The target is YcgL domain-containing protein AXW15_07315.

Target sequence: MKICSVYLSSRKDEMYLYVDKRDKLSKVPEALLEMFGAAKLVMDIPLTAKRKLARVDVDKVVAGLEEKGYYLQMPPPKDDYMLDLHKDRPESGVR

Starting nanobody, numbered sequentially along the chain: EVQLVESGGGLVQPGGSLTLSCAASGFTFRFSLMAWYRQAPGKKRELVAYIFANDVTFYMKSVKGRFTISRDNAKNSVYLQMNSLRAEDTAVYYCAAIPRDDDTWYWGQGTLVTVSS

Computed backbone of the complex, before any changes:
Amino acid sequence: MKICSVYLSSRKDEMYLYVDKRDKLSKVPEALLEMFGAAKLVMDIPLTAKRKLARVDVDKVVAGLEEKGYYLQMPPPKDDYMLDLHKDRPESGVR
Amino acid sequence: EVQLVESGGGLVQPGGSLTLSCAASGFTFRFSLMAWYRQAPGKKRELVAYIFANDVTFYMKSVKGRFTISRDNAKNSVYLQMNSLRAEDTAVYYCAAIPRDDDTWYWGQGTLVTVSS
Repeated sequence: MKICSVYLSSRKDEMYLYVDKRDKLSKVPEALLEMFGAAKLVMDIPLTAKRKLARVDVDKVVAGLEEKGYYLQMPPPKDDYMLDLHKDRPESGVR
Repeated sequence: EVQLVESGGGLVQPGGSLTLSCAASGFTFRFSLMAWYRQAPGKKRELVAYIFANDVTFYMKSVKGRFTISRDNAKNSVYLQMNSLRAEDTAVYYCAAIPRDDDTWYWGQGTLVTVSS
């Protein structure tokens, strides 16, 4: 049974790193840690408990830990296409 | 296969401006985190700026106010507008990506920016 540690990014809410508790952040590439910022441990969970996790597929987390030693959960995109103002930048926009 | 192709590097005078582009393919671009890193001669590669799928941006202090990162999801491209360039901005600039559904880091081959009078 593996214990997974879950870290929250100091730079972005809803961005998490999942790692083996024994490794902590040692398997995470330096460039990714630089982007992630200071990591705050928020929980430890057993991966073989078939635990339901919000916004993450446990099977993908297990695969990431086995392949790379970590799994990064990025925040969900804003899917309201009509309100994606960054591409349009309307001055007074009805659009 | 994932590809990231940078362009726009070159020689520019201090105080000048330059726009870098990065064209991406091989993954669903609109869900990705895109970033620019740079590596100056004899130094470690360092983060410059990044942009999330929802267009939220982050800039390192050394470039904030001078550089602007942006993305165009229709063209699968990310840009770095560099203004008020200084000699210390001389570096190879790398485009980097983390696709949402494949959290592997992917890197371009880099484009050289030289700021020299």

All structures and binding outcomes here are computational predictions, and none comes from an assay.

Trial 1 changes F to Y at position 31, in the binder's CDR1, and predicted affinity is essentially unchanged. The phenylalanine rests against target P77, whereas the tyrosine finds no lasting partner, and binder R100 also comes off target M74. Neither contact seems to count for much here. The starting design remains the incumbent, the best so far and the base for further mutations.

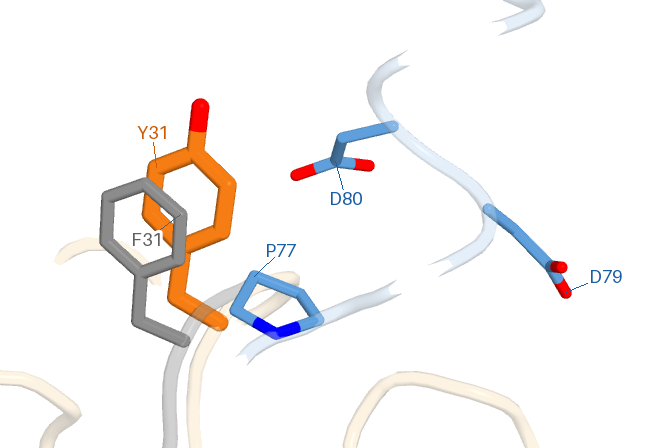
F to Y at position 31 with target P77, D79 and D80, showing the old side chain in gray, the new in orange and target residues in blue. Each close-up shows one of several predicted models, with close polar atoms joined by dashes; a bond that most other predictions lack is treated as absent in the text.

Trial 2, V to D at position 56 in CDR2, is predicted to bind about as tightly as the incumbent. The valine only grazes target K12, while the aspartate forms a salt bridge with it. The binder also shifts, so that target M74 meets binder F52 and loses I98 and R100. Gains and losses may cancel, and the valine stays.

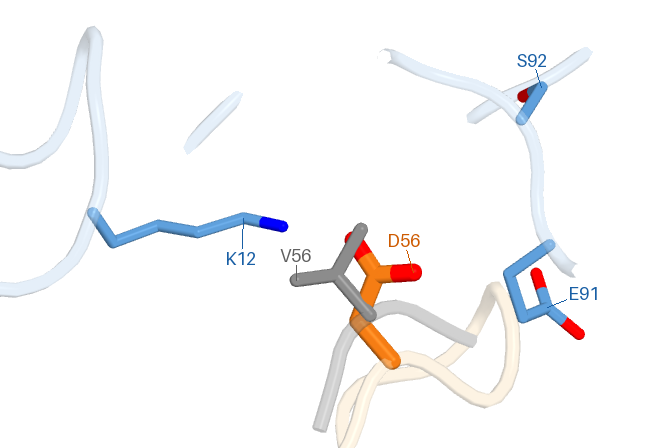
V to D at position 56, with target K12, E91 and S92.

In trial 3 the mutation is I to A at position 98 in CDR3, and predicted affinity falls steeply. The isoleucine lies against target L72 and M74. With alanine the binder has no reliable placement, so there are no new contacts to read, but a lone methyl group is probably too small to cover this hydrophobic patch. I98 is retained.

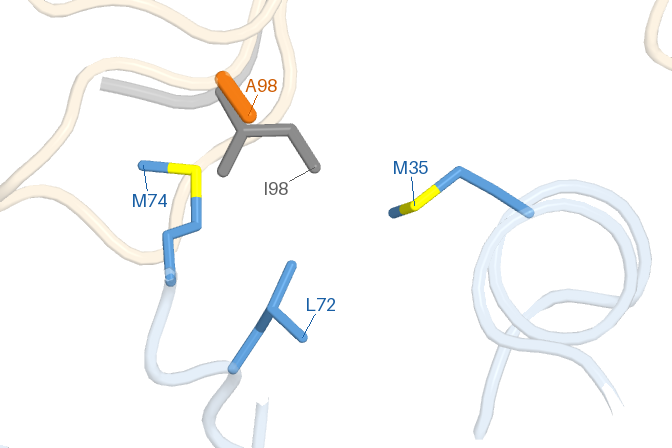
I to A at position 98, with target M35, L72 and M74.

Trial 4 takes Y to D at position 50 in CDR2, with little effect on predicted binding. The tyrosine leans on target M35 and hydrogen-bonds to its backbone; the aspartate pairs with target K12 instead. As the binder resettles, its R100 gains a hydrogen bond to the backbone of target P75 and its W105 leaves target A31. This looks like an even trade, and the incumbent stands.

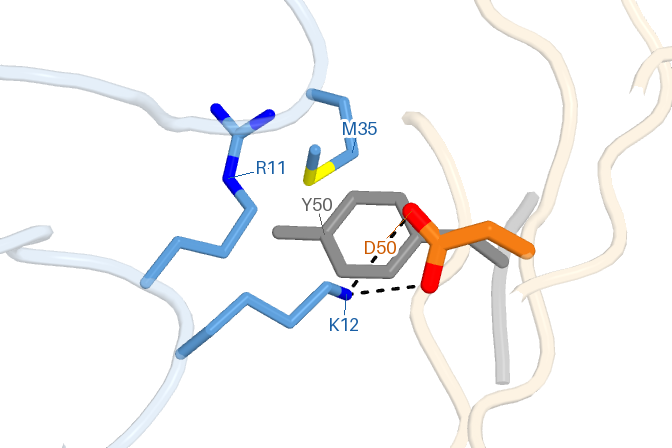
Y to D at position 50, with target R11, K12 and M35.

Trial 5, F to L at position 52 in CDR2, is predicted to boost binding. Both side chains touch target M15 and P75, but the leucine meets D13 where the ring met K12. The binder repositions: its L47 reaches target M35, its N54 moves from target K78 to P75, and its Y50 loses the hydrogen bond to the M35 backbone. The smaller hydrophobe may let the surfaces fit more closely. This variant becomes the incumbent.

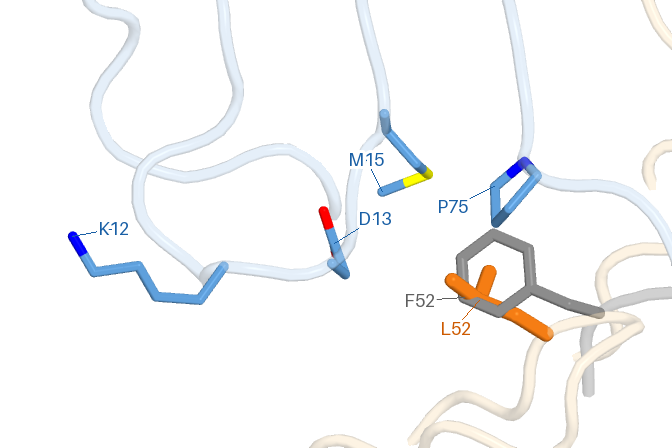
F to L at position 52, with target K12, D13, M15 and P75.

With L to I at position 52, trial 6 is expected to give a weaker binder. The isoleucine keeps target P75 but misses D13 and M15, plausibly because it branches nearer the backbone. Binder R30 also loses a salt bridge to target D80, and binder N54 parts from P75. New hydrogen bonds from binder Y50 and R100 to the target backbone apparently do not compensate, so leucine stays.

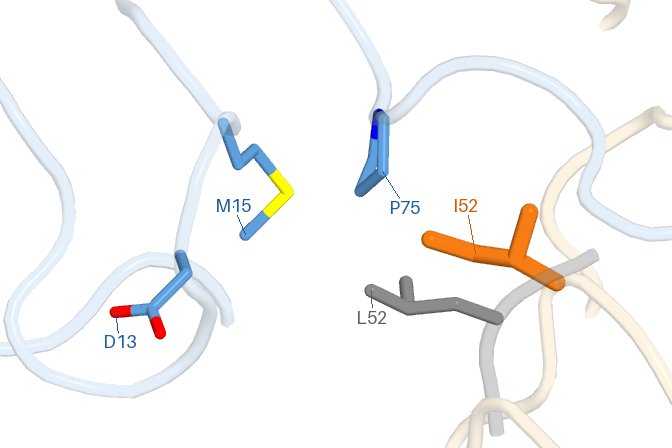
L to I at position 52, with target D13, M15 and P75.

Trial 7 changes D to S at position 103 in CDR3, and predicted affinity rises. In the incumbent the aspartate merely brushes target K68. The serine sits against target Y70, makes a backbone hydrogen bond to it, and also bonds to the backbone of L72. Binder D101 gains a salt bridge with target K60, though binder L47 slips off target M35. A small, neutral residue probably approaches this strand more easily than a carboxylate. S103 is carried forward with L52.

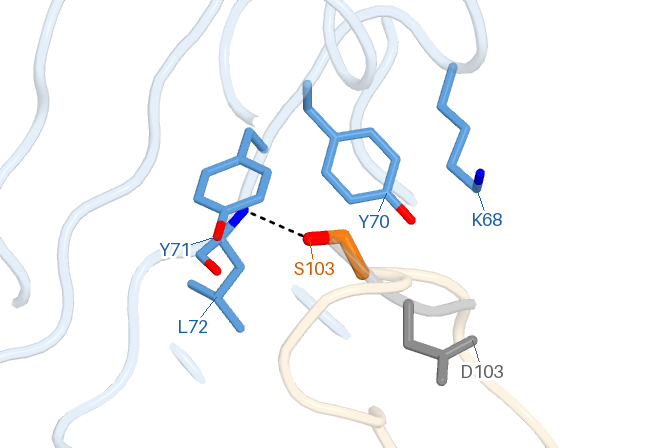
D to S at position 103, with target K68, Y70, Y71 and L72.

For trial 8, T to F at position 104 in CDR3, predicted affinity is lower. The threonine touches target K68 and hydrogen-bonds to it. The phenylalanine lies along target E67 and K68 but cannot make that bond, and a bulky nonpolar ring is likely a poor match for two charged residues. The mutation is dropped.

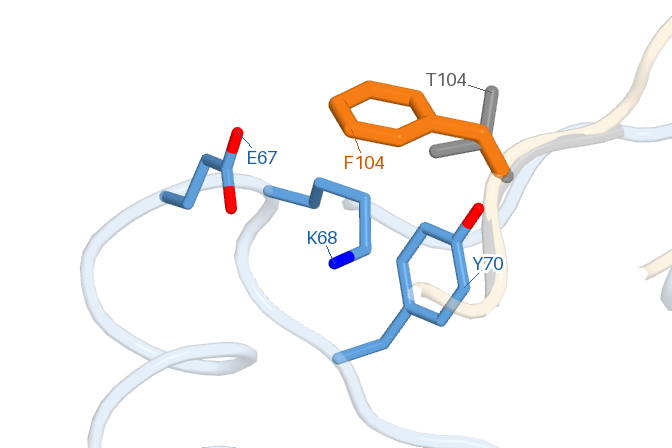
T to F at position 104, with target E67, K68 and Y70.

Trial 9 introduces L to W at position 33 in CDR1 and is predicted to diminish binding severely. Both residues contact target M35 and M74, so the contacts alone do not explain the loss. One possibility is that the space between the methionines accommodates a leucine but not a rigid indole. The incumbent keeps L33.

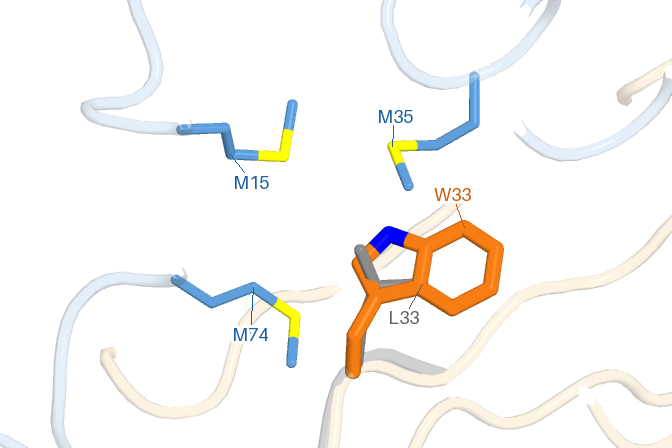
L to W at position 33, with target M15, M35 and M74.

The variant in trial 10, W to R at position 105 in CDR3, is predicted to bind more weakly. The tryptophan covers A31, L32 and M35 on a target helix, while the arginine reaches only A31. Binder L47 and I98 pick up M35, and I98 lets go of L32. The likely cost is a charge placed against a nonpolar helix face, and the arginine is not kept.

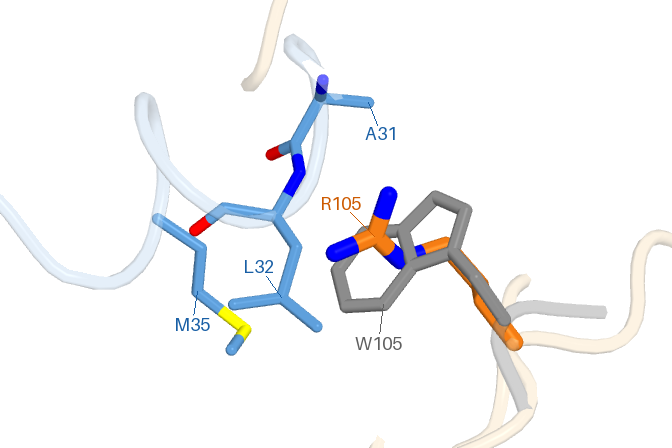
W to R at position 105, with target A31, L32 and M35.

Trial 11, D to N at position 101 in CDR3, leaves predicted affinity about where it was. The aspartate's salt bridge with target K60 gives way to a glancing contact from the neutral amide. That ion pair seems to contribute little, as is common when water competes for both charges. D101 remains.

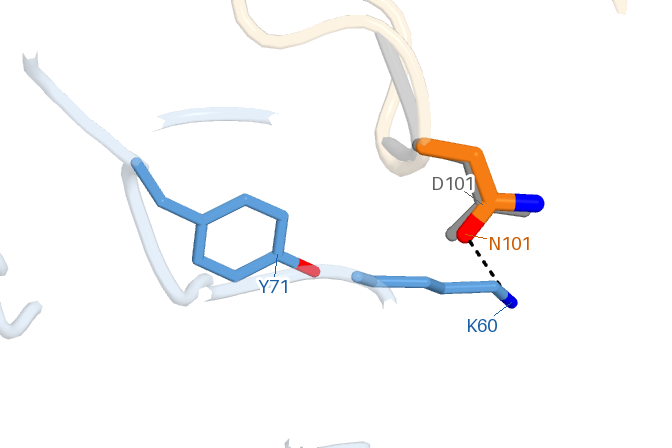
D to N at position 101, with target K60 and Y71.

Trial 12 changes R to L at position 30 in CDR1, and predicted affinity falls. Leucine preserves the arginine's contact with target P77 but cannot replace its salt bridge to D80. Binder Y50 gains a hydrogen bond to the backbone of target M35, and binder F58 meets target K12, yet the missing positive charge appears to matter more. The arginine is retained.

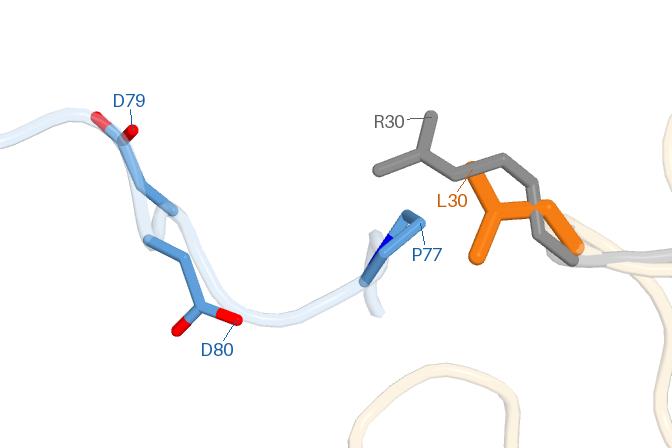
R to L at position 30, with target P77, D79 and D80.

In trial 13, Y to L at position 50 in CDR2 is expected to make a much weaker binder. In this incumbent the tyrosine lies against target R11 and M35 and hydrogen-bonds to D13; leucine keeps only M35. Aspartate was tolerated here in the starting design, where it paired with target K12, so a polar link to this target loop may be what the position needs. Y50 stays.

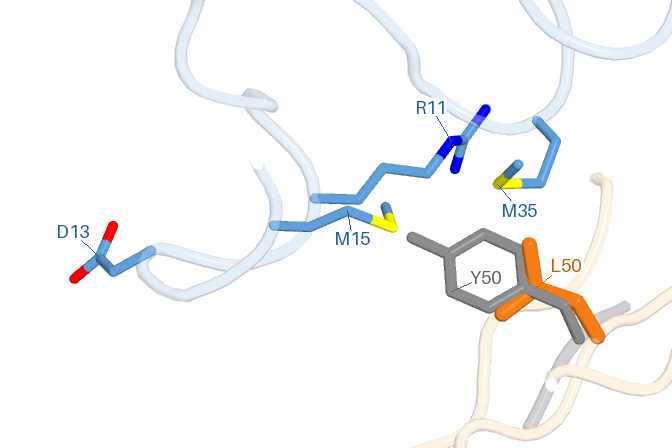
Y to L at position 50, with target R11, D13, M15 and M35.

Trial 14, A to W at position 53 in CDR2, is predicted to diminish binding. The alanine touches only target P77, and the tryptophan spreads across P76, P77 and K78. Binder R100 gains a hydrogen bond to the backbone of target P75, but binder N54 loses P75 and binder R30 loses its salt bridge to target D80. The ring may crowd its neighbors away from their partners, and the incumbent holds.

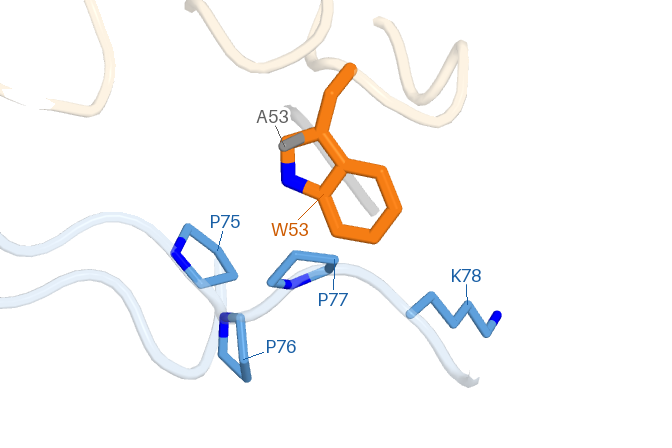
A to W at position 53, with target P75, P76, P77 and K78.

With F to L at position 31 in CDR1, trial 15 is roughly level with the incumbent in predicted affinity. The phenylalanine now touches target P77 and D80, and leucine keeps just P77. Binder L47, N54 and R100 gain contacts with target M35, K78 and M74, respectively, to no net effect. An aromatic ring seems optional here, though F31 stays.

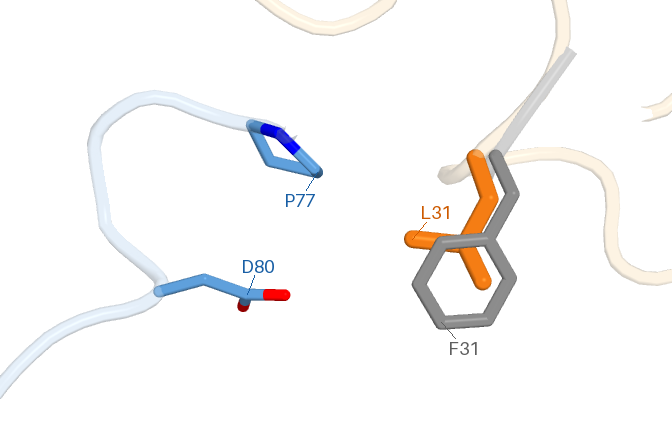
F to L at position 31, with target P77 and D80.

Trial 16 takes T to S at position 104 in CDR3, and predicted binding hardly moves. The serine loses the hydrogen bond to target K68 and only skims K68 and Y70. That bond therefore looks dispensable, which suggests that phenylalanine suffered here mainly from its bulk or nonpolar character. The incumbent is unchanged.

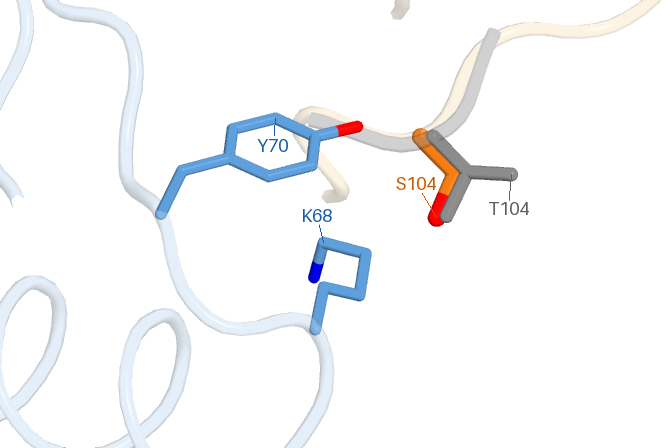
T to S at position 104, with target K68 and Y70.

The variant in trial 17, W to L at position 105 in CDR3, is predicted to bind more tightly. Leucine keeps target A31 and gives up L32 and M35, while binder L47 reaches M35 and binder D101 gains a hydrogen bond to target Y71. Arginine also touched only A31, with the opposite outcome, so the benefit probably comes from being both compact and nonpolar. This variant becomes the incumbent.

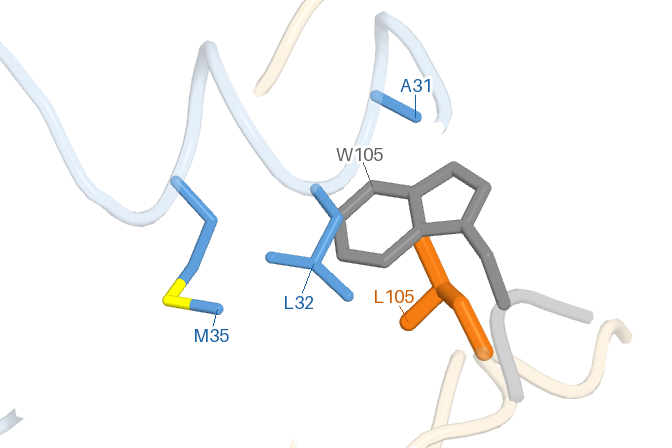
W to L at position 105, with target A31, L32 and M35.

Trial 18, N to S at position 54 in CDR2, makes no appreciable difference to predicted affinity. The asparagine rests on target P75, whereas the shorter serine scarcely reaches P75 and P76. The contact appears to be peripheral, and N54 is retained.

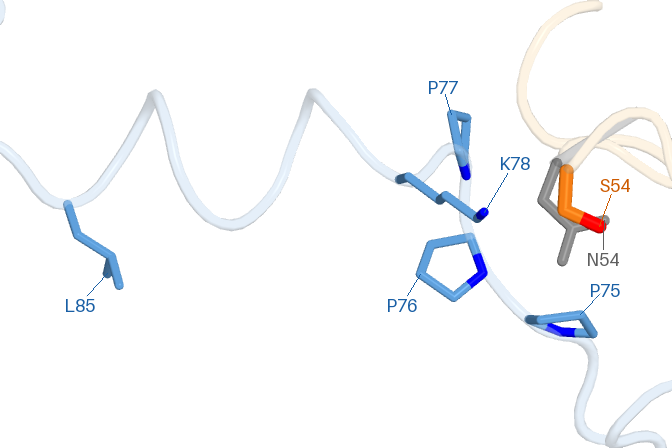
N to S at position 54, with target P75, P76, P77, K78 and L85.

The best design overall is the incumbent from trial 17, which carries F to L at position 52, D to S at position 103 and W to L at position 105. Its predicted affinity is far higher than that of the start, and its interface is modelled with confidence.

Final sequence: EVQLVESGGGLVQPGGSLTLSCAASGFTFRFSLMAWYRQAPGKKRELVAYILANDVTFYMKSVKGRFTISRDNAKNSVYLQMNSLRAEDTAVYYCAAIPRDDSTLYWGQGTLVTVSS

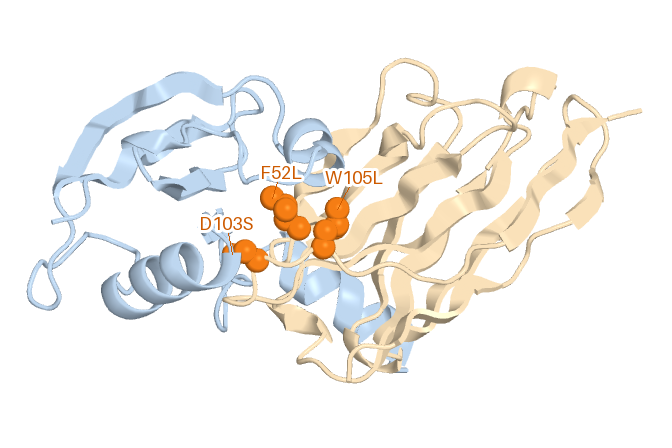
The whole final complex, with the target in pale blue, the binder in pale orange and the side chains that differ from the start as orange spheres.

Against this target, the predictions favor medium-sized aliphatic side chains over the hydrophobic surface. Binder L33 and I98 together cover target M15, L32, M35, L72 and M74; binder L52 fits against target D13, M15 and P75; and binder L105 sits on target A31. Framework residues Y37, L47 and W107 line the same helix as L105, although no trial tests them.

Around that core, the predictions favor a tyrosine at binder position 50 that bonds to target D13, a serine at 103 that bonds along the target from Y70 to L72, a small polar residue at 104 and a small one at 53. Arginine is preferred to leucine at 30, although its salt bridge is not among the final design's contacts. Positions 31, 54, 56 and 101 tolerate the substitutions tried.

The changes to avoid most, for predicted binding, are alanine at 98, tryptophan at 33 and leucine at 50, followed by large aromatics at 53 or 104, isoleucine at 52 and arginine at 105. Side chains of well-matched size and polarity appear to serve better here than those that simply touch more of the target.